Nanobody variants against a Bradyrhizobium response regulatory domain

The target was a response regulatory domain-containing protein from Bradyrhizobium.

Target sequence: MADGLSVFLVEDEALIRMMIADMVEELGHHVVAEADNVRDASAFAMTAQYDLAILDINLMGVYVDPVADLIERRGKPFLFATGYGPELLPSLLRRRPILRKPIAMDQLKAMIDSMFPERSAKVPS

Starting nanobody, numbered sequentially along the chain: QLQLVESGGGLVQAGGSMRLSCAASRNIENLHLGWHRQAPGKQRELVAKIGLKSIYYADSVKGRFTISRDNTKNTVYLQMNSLKVEDTAVYYCAAADRAGMKIYWGQGTQVTVSS

Predicted starting complex, target first:
């Protein structure tokens, strides 16, 4: 049994996506699906097997909200990664986990641990 | 900031080889680096990328192209073998750093493969 999470990653810049995927793997999780546009992201959101989605809010000016809505309807957790300040995301700040870019390894780890406390408790100290 | 300058492009016959170089204005050892290309009338597409521990190639170039880096020279390379006419494109070097999570692009170098 794998003890890491399966992660669905949505990010339009290929090198940034590789960087985030490397960070996820360094934490002991596994990227199982990737998308770089809203159309593919919507398809994977509905059909792929994952424990957590990481969504960039800004996909080259195309809205990611429909992807988040699909993930929510499946009852799956997700977080946003953004370079934007809080003035653009007030409703998202109230209800959803947000990581501000640039994302540090300890921030990513802490956010995932907070979203999956039972998995964190399985590995004492 | 980071500046990237590609070189090594030009005209080559199908079946031939060519090596592209990309010189960075600063140390690259903690960067994710890549090559993209854009053929006329087409969207820019990823060719190869090299992270800190991983390498990826587009299916269309696997087995023919090799990305590598020389951190002592702040240079990333794309070795292109068994070139085909459909490899004709402007090739762009790209880099991303984890600290800023920003992507930087070079100016591009033309590769033309003649039959």
């Amino acid at each position: 049994m794998a003890d890491g999470l399966s992660v669905f990653l949505v990010e339009d810049e290929a090198l940034i996506r590789m960087m985030i995927a490397d960070m996820v793997e360094e934490l002991g999780h596994h990227v199982v699906a990737e998308a770089d546009n809203v159309r593919d992201a919507s398809a994977f959101a509905m059909t792929a097997q994952y424990d957590l989605a990481i969504l960039d809010i800004n996909l080259m000016g195309v809205y990611v909200d429909p992807v988040a809505d699909l993930i929510e309807r499946r009852g799956k957790p997700f977080l946003f990664a953004t370079g934007y300040g809080p003035e653009l995301l007030p409703s998202l700040l109230r209800r959803r986990p947000i990581l501000r870019k640039p994302i540090a390894m300890d921030q990513l780890k802490a956010m995932i641990d907070s979203m999956f406390p039972e998995r964190s408790a399985k590995v004492p100290s | 900031q980071l500046q990237l300058v590609e070189s090594g492009g030009g005209l080559v016959q199908a079946g031939g080889s060519m090596r592209l170089s990309c010189a960075a204005s600063r140390n690259i050892e903690n960067l994710h680096l890549g090559w993209h290309r854009q053929a006329p009338g087409k969207q820019r597409e990823l060719v190869a990328k090299i992270g800190l521990k991983s390498i990826y190639y587009a299916d269309s170039v696997k087995g023919r192209f090799t990305i590598s880096r020389d951190n002592t020279k702040n240079t990333v390379y794309l070795q292109m073998n068994s070139l085909k006419v459909e490899d004709t494109a402007v090739y762009y070097c790209a880099a991303a750093d984890r600290a800023g999570m920003k992507i930087y692009w070079g100016q591009g170098t033309q590769v033309t493969v003649s039959s």

All structures and changes in binding described here were predicted by computer, and none was measured at the bench.

1. The predicted effect of D97S, in CDR3 of the binder, was a large loss of binding relative to the starting design. D97 had only grazed target M19, yet with serine in its place the nanobody could no longer be positioned on the target with confidence. So slight a contact did not explain so large a loss. The aspartate may have helped to shape CDR3, whose R98 and M101 lay directly against the target. The starting design remained the parent sequence.

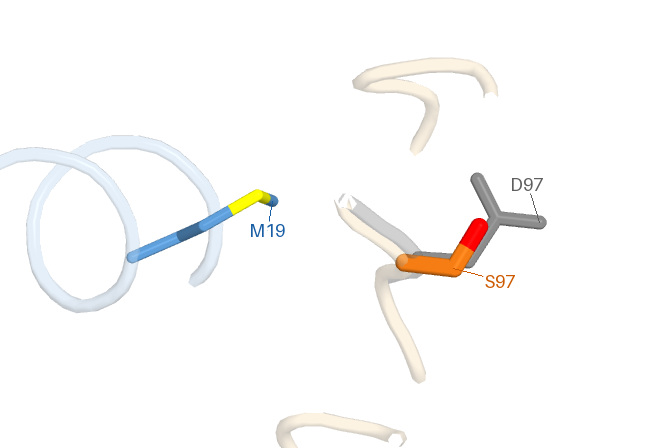
The binder's D97S mutation near target M19, with the old side chain in gray, the new one in orange and the target in blue. Only one of the repeated predictions is pictured each time, with dashes for its possible hydrogen bonds; only those that persist from model to model count as bonds in the text.

2. For the A96L variant, predicted binding deteriorated sharply. In the parent sequence, the methyl group of this CDR3 alanine rested against L15 on a target helix, whereas the leucine variant had no reliable bound arrangement. Leucine is chemically well suited to a nonpolar neighbor, but it needs much more room than alanine, and the likely inference was that the room was not there. A96 was retained.

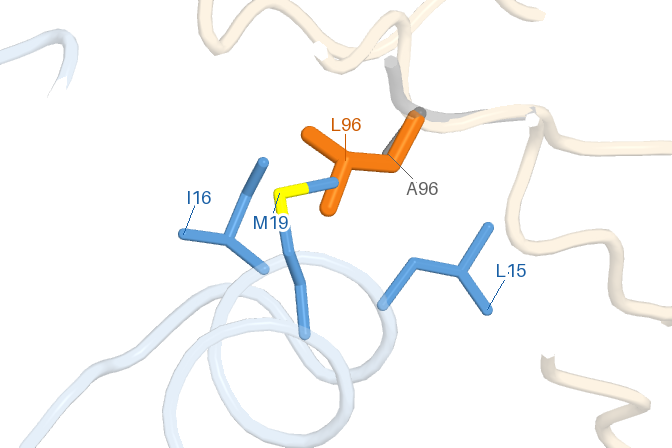
The binder's A96L mutation, laid onto the pose of the parent sequence, with target L15, I16 and M19.

3. The L52N variant was expected to bind far less tightly than the parent sequence. L52, in CDR2, made only glancing contact with target D22, and after the change to asparagine the binding mode became uncertain. A polar amide might seem the better neighbor for an aspartate, so the contacts offered no clear explanation. Possibly the leucine supported the conformation of the binder's own loops. The mutation was dropped.

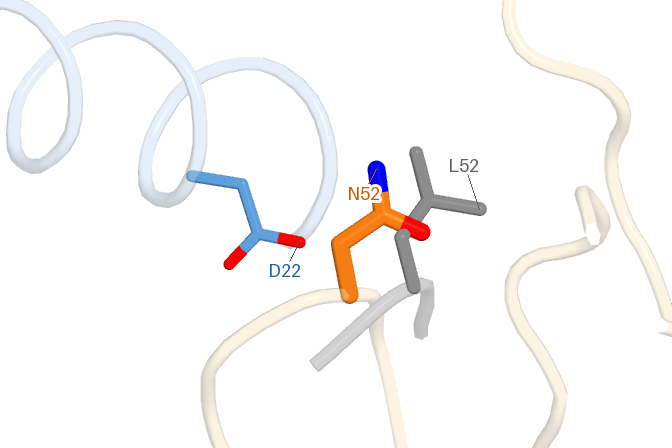
The binder's L52N mutation beside target D22.

4. With S54K on the binder, computed binding went up relative to the parent sequence. This CDR2 serine had formed a hydrogen bond to target D22. The lysine gave up that bond and lay loosely near target M18, D22 and E25. Because D22 and E25 are both acidic, the gain plausibly came from bringing a positive charge toward a negative patch, an attraction that does not need the exact geometry of a hydrogen bond. S54K was carried forward into the new parent sequence.

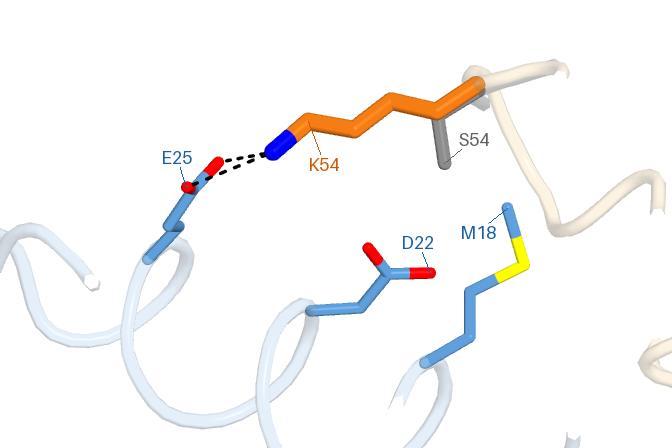
The binder's S54K mutation with target M18, D22 and E25.

5. What Y56F did, in essence, was leave predicted binding as it had been. Neither the tyrosine nor the phenylalanine at this CDR2 position kept up any contact with the target. The mutation removed a hydroxyl group while preserving the aromatic ring, and that hydroxyl appeared to matter little for recognition. The parent sequence kept Y56.

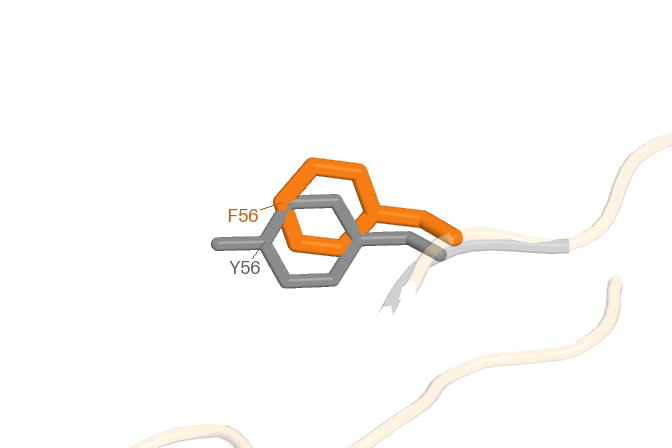
The binder's Y56F mutation, with no target residue near enough to be drawn.

6. For the A96F variant, modelled binding fell far below that of the parent sequence. Where the CDR3 alanine had sat against target L15, the phenylalanine left the complex without a dependable structure. This echoed the leucine of round 2. A branched aliphatic group and a flat aromatic ring had fared alike, which suggested that the difficulty lay in their bulk more than in their shape. The alanine stayed.

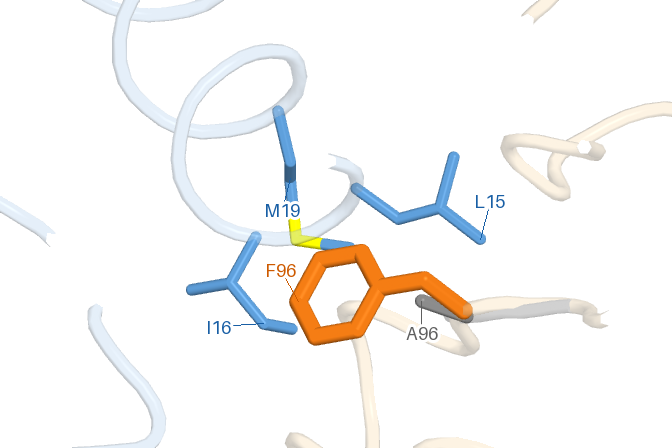
The binder's A96F mutation, superimposed on the pose of the parent sequence, with target L15, I16 and M19.

7. The H32Y variant was predicted to bind much more tightly than the parent sequence. The CDR1 histidine had lain against target L15, M18 and M19 and formed a hydrogen bond to target D22. Tyrosine preserved all of these interactions and also pressed against D22. The target helix here presented nonpolar side chains next to a carboxylate, a combination that suits a phenol, whose ring can cover leucine and methionine while its hydroxyl can donate a hydrogen bond. Since the partners were the same, the gain probably reflected a better fit to them. H32Y joined S54K in the parent sequence.

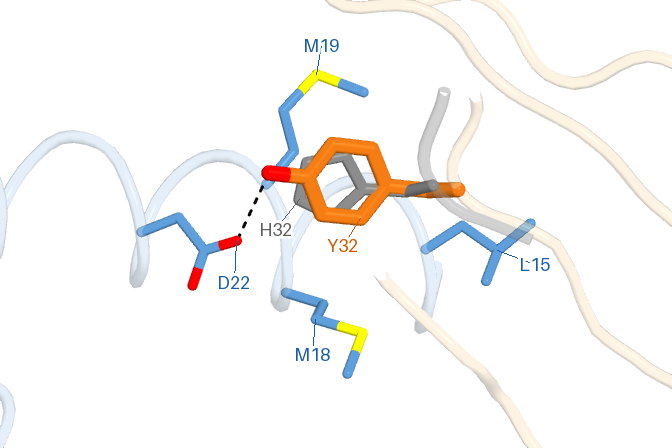
The binder's H32Y mutation with target L15, M18, M19 and D22.

8. With L33V on the binder, computed binding stayed about level. Leucine and valine at this CDR1 position both merely brushed target L15. Elsewhere, binder A96 lost its close contact with L15, without evident cost. Position 33 thus seemed to tolerate a somewhat smaller nonpolar residue, but the mutation brought no advantage and was not kept.

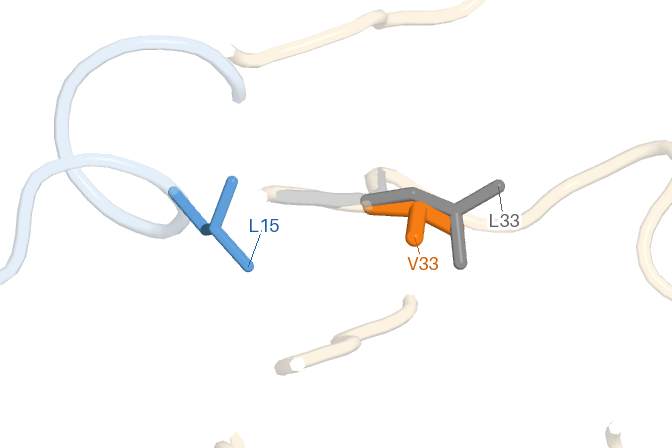
The binder's L33V mutation near target L15.

9. The effect of R98Y was to reduce predicted binding. In the parent sequence, this CDR3 arginine leaned on target M19 and formed a salt bridge with target E26. Tyrosine lay against both M19 and M23 of the target but could not supply the ion pair. The added nonpolar contact apparently failed to make up for the lost charge. Arginine could serve both needs, having an aliphatic stem for the methionine and a cationic tip for the glutamate, and it was retained.

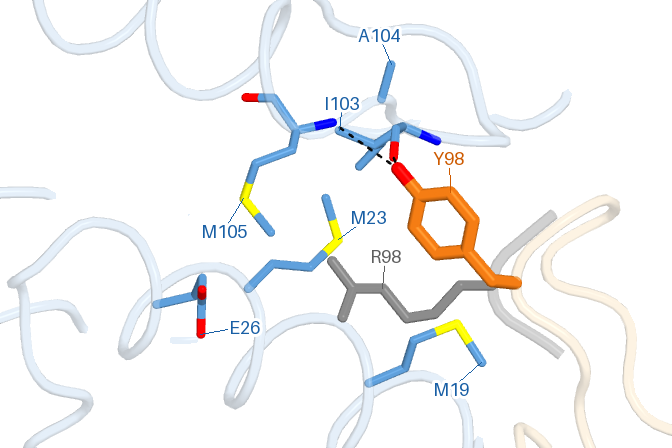
The binder's R98Y mutation with target M19, M23, E26, I103, A104 and M105.

10. For the A99S variant, binding was predicted to persist essentially unchanged. The CDR3 alanine made only marginal contact with P102 in a target loop, and the serine did the same. At the rim of an interface, a small added hydroxyl can often remain in water at little cost or benefit, which may have been the case here. The parent sequence was left as it stood.

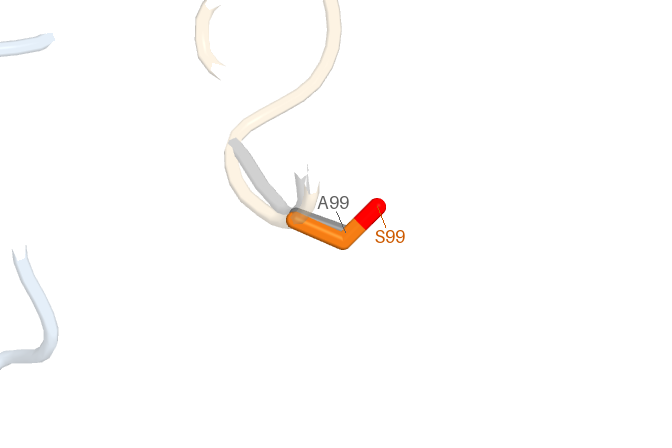
The binder's A99S mutation, with no target residue within drawing range.

11. The M101L variant was expected to bind much less tightly than the parent sequence. Binder M101, in CDR3, had spanned two parts of the target, touching M19 and M23 on the helix and K101, P102 and I103 in a loop. Leucine kept target M19 and I103 and picked up I16, but lost M23, K101 and P102. Hydrophobicity alone therefore seemed insufficient. The long, flexible, unbranched methionine probably followed a contour that the shorter, branched leucine could not. M101 was kept.

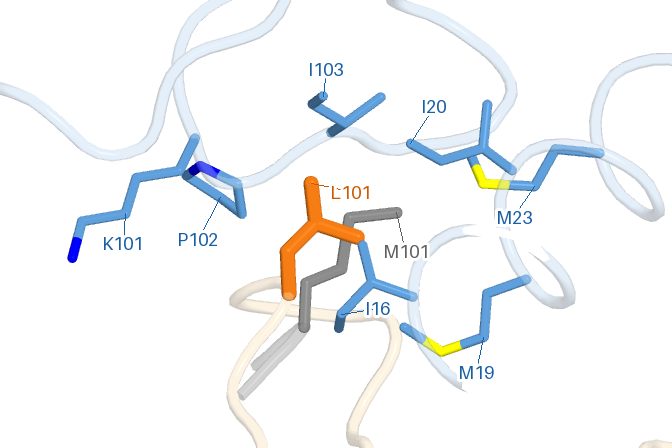
The binder's M101L mutation among target I16, M19, I20, M23, K101, P102 and I103.

12. With I103F on the binder, modelled binding went down relative to the parent sequence. This CDR3 isoleucine had rested against target E13, L15 and I16. Phenylalanine held on to E13 and L15 but not I16, and binder M101 also lost its contact with target M23. The larger ring may have fitted poorly and shifted the neighboring part of CDR3, while offering no conventional hydrogen bond to the glutamate. The mutation was not carried forward.

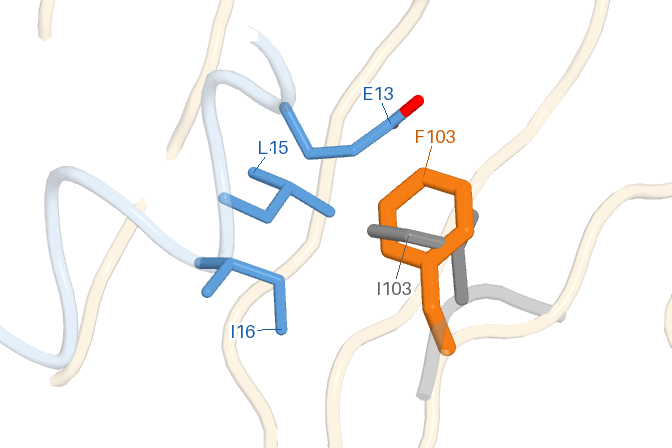
The binder's I103F mutation with target E13, L15 and I16.

13. What the binder's I103T mutation did was boost predicted binding. The isoleucine's packing against target E13, L15 and I16 gave way to a hydrogen bond between threonine and E13, a loop residue of the target. Threonine shares the β-branched shape of isoleucine but is smaller and carries a hydroxyl group. A compact polar partner for the carboxylate was apparently worth more than the nonpolar contact given up. I103T entered the parent sequence alongside H32Y and S54K.

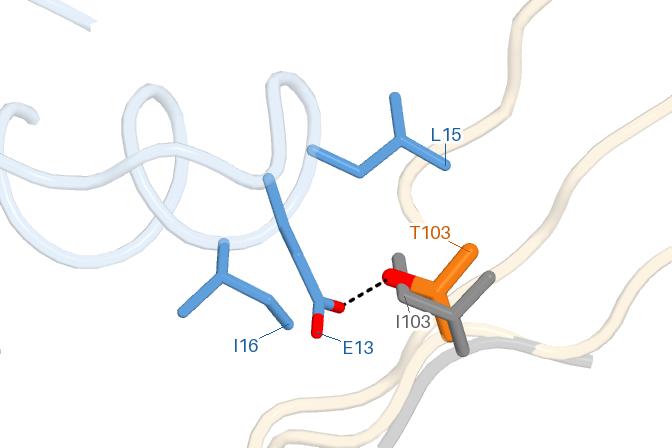
The binder's I103T mutation beside target E13, L15 and I16.

14. For the T103H variant, computed binding to the target deteriorated. Histidine, like threonine, formed a hydrogen bond to target E13, and it also lay closely against E13 and L15. The contacts alone therefore did not account for the decline. Taken with the isoleucine and phenylalanine results, it suggested that small size mattered at this position as well as hydrogen bonding. T103 remained.

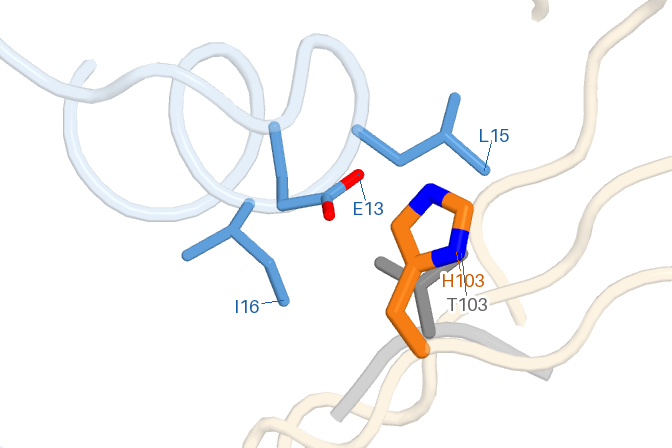
The binder's T103H mutation near target E13, L15 and I16.

15. The A96M variant was predicted to bind far more weakly than the parent sequence. Methionine reached beyond the alanine's partner, target L15, to touch I16 and M19 as well. Meanwhile binder M101 gained contact with target I20 and lost it with M23. Even a flexible side chain thus seemed to be accommodated only by rearranging its surroundings, and the broader contact did not mean a better fit. As with leucine and phenylalanine, crowding was the likely cause, and A96 was again retained.

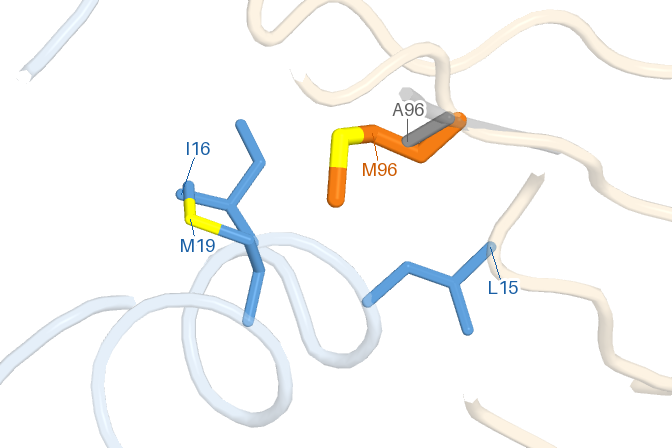
The binder's A96M mutation with target L15, I16 and M19.

16. With G34V on the binder, predicted binding dropped steeply. The CDR1 glycine had scarcely met target L15, whereas valine sat firmly against it. However, the binder's framework residue L46 and CDR2 residue K49 both lost their packing against target A14, and K49 also lost its hydrogen bond to the A14 backbone. The added side chain probably acted as a wedge, holding the end of the target helix away from the nanobody. The glycine was kept.

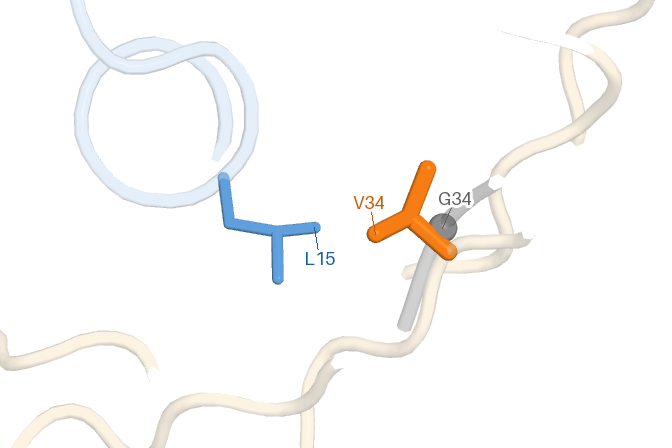
The binder's G34V mutation beside target L15.

17. The net effect of K54R was to leave modelled binding about where it had been. Lysine had hovered near target M18, D22 and E25, while arginine settled against M18 and formed a salt bridge with D22. The closer contacts brought no clear gain. This agreed with the reading of round 4, in which positive charge near the acidic patch seemed to matter more than any particular bond. K54 stayed in the parent sequence.

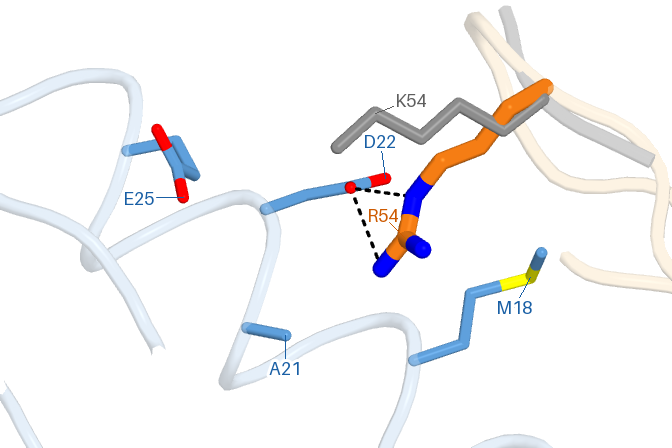
The binder's K54R mutation with target M18, A21, D22 and E25.

The best design of the series was the one from round 13, which carried H32Y, S54K and I103T. It was predicted to bind far better than the starting nanobody, and its interface was modelled with confidence.

Final sequence: QLQLVESGGGLVQAGGSMRLSCAASRNIENLYLGWHRQAPGKQRELVAKIGLKKIYYADSVKGRFTISRDNTKNTVYLQMNSLKVEDTAVYYCAAADRAGMKTYWGQGTQVTVSS

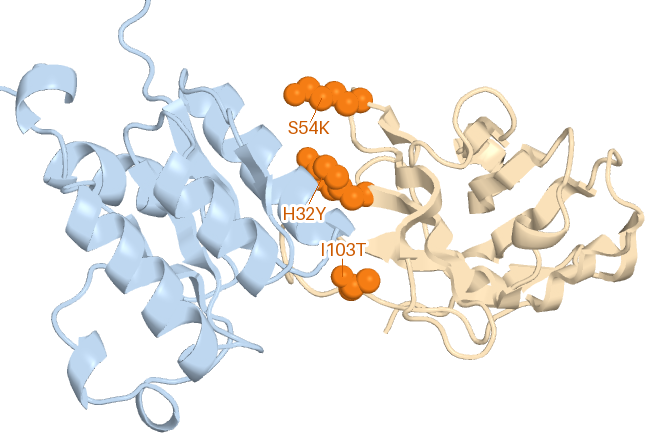
The whole final complex, with the target in pale blue, the binder in pale orange and the side chains that differ from the start as orange spheres.

Overall, the predictions favored a binder that covered the nonpolar helical surface formed by target L15, M18, M19 and M23 and offered polar partners to the acidic residues around it. On the binder, this meant a tyrosine at position 32 to lie on that surface and bond to target D22, and an arginine at 98 to pair with target E26. It also meant a methionine at 101 to bridge the helix and the target loop from K101 to I103, and a small hydrogen-bonding threonine at 103 to meet target E13. A positive side chain was preferred at binder position 54, where lysine and arginine served about equally. Binder L46 and K49 completed the interface at target A14, although neither was varied.

The predictions also favored very small residues facing target L15, with glycine at binder position 34 and alanine at 96. Every enlargement tried at those sites was heavily penalized, even when it added contact. Other changes to avoid in the binder, on the same computed evidence, were aromatic rings at 103, a branched leucine at 101 and an uncharged tyrosine at 98. Binder L52 and D97 were best left in place, since the one substitution tried at each caused a large predicted loss despite their slight contact with the target.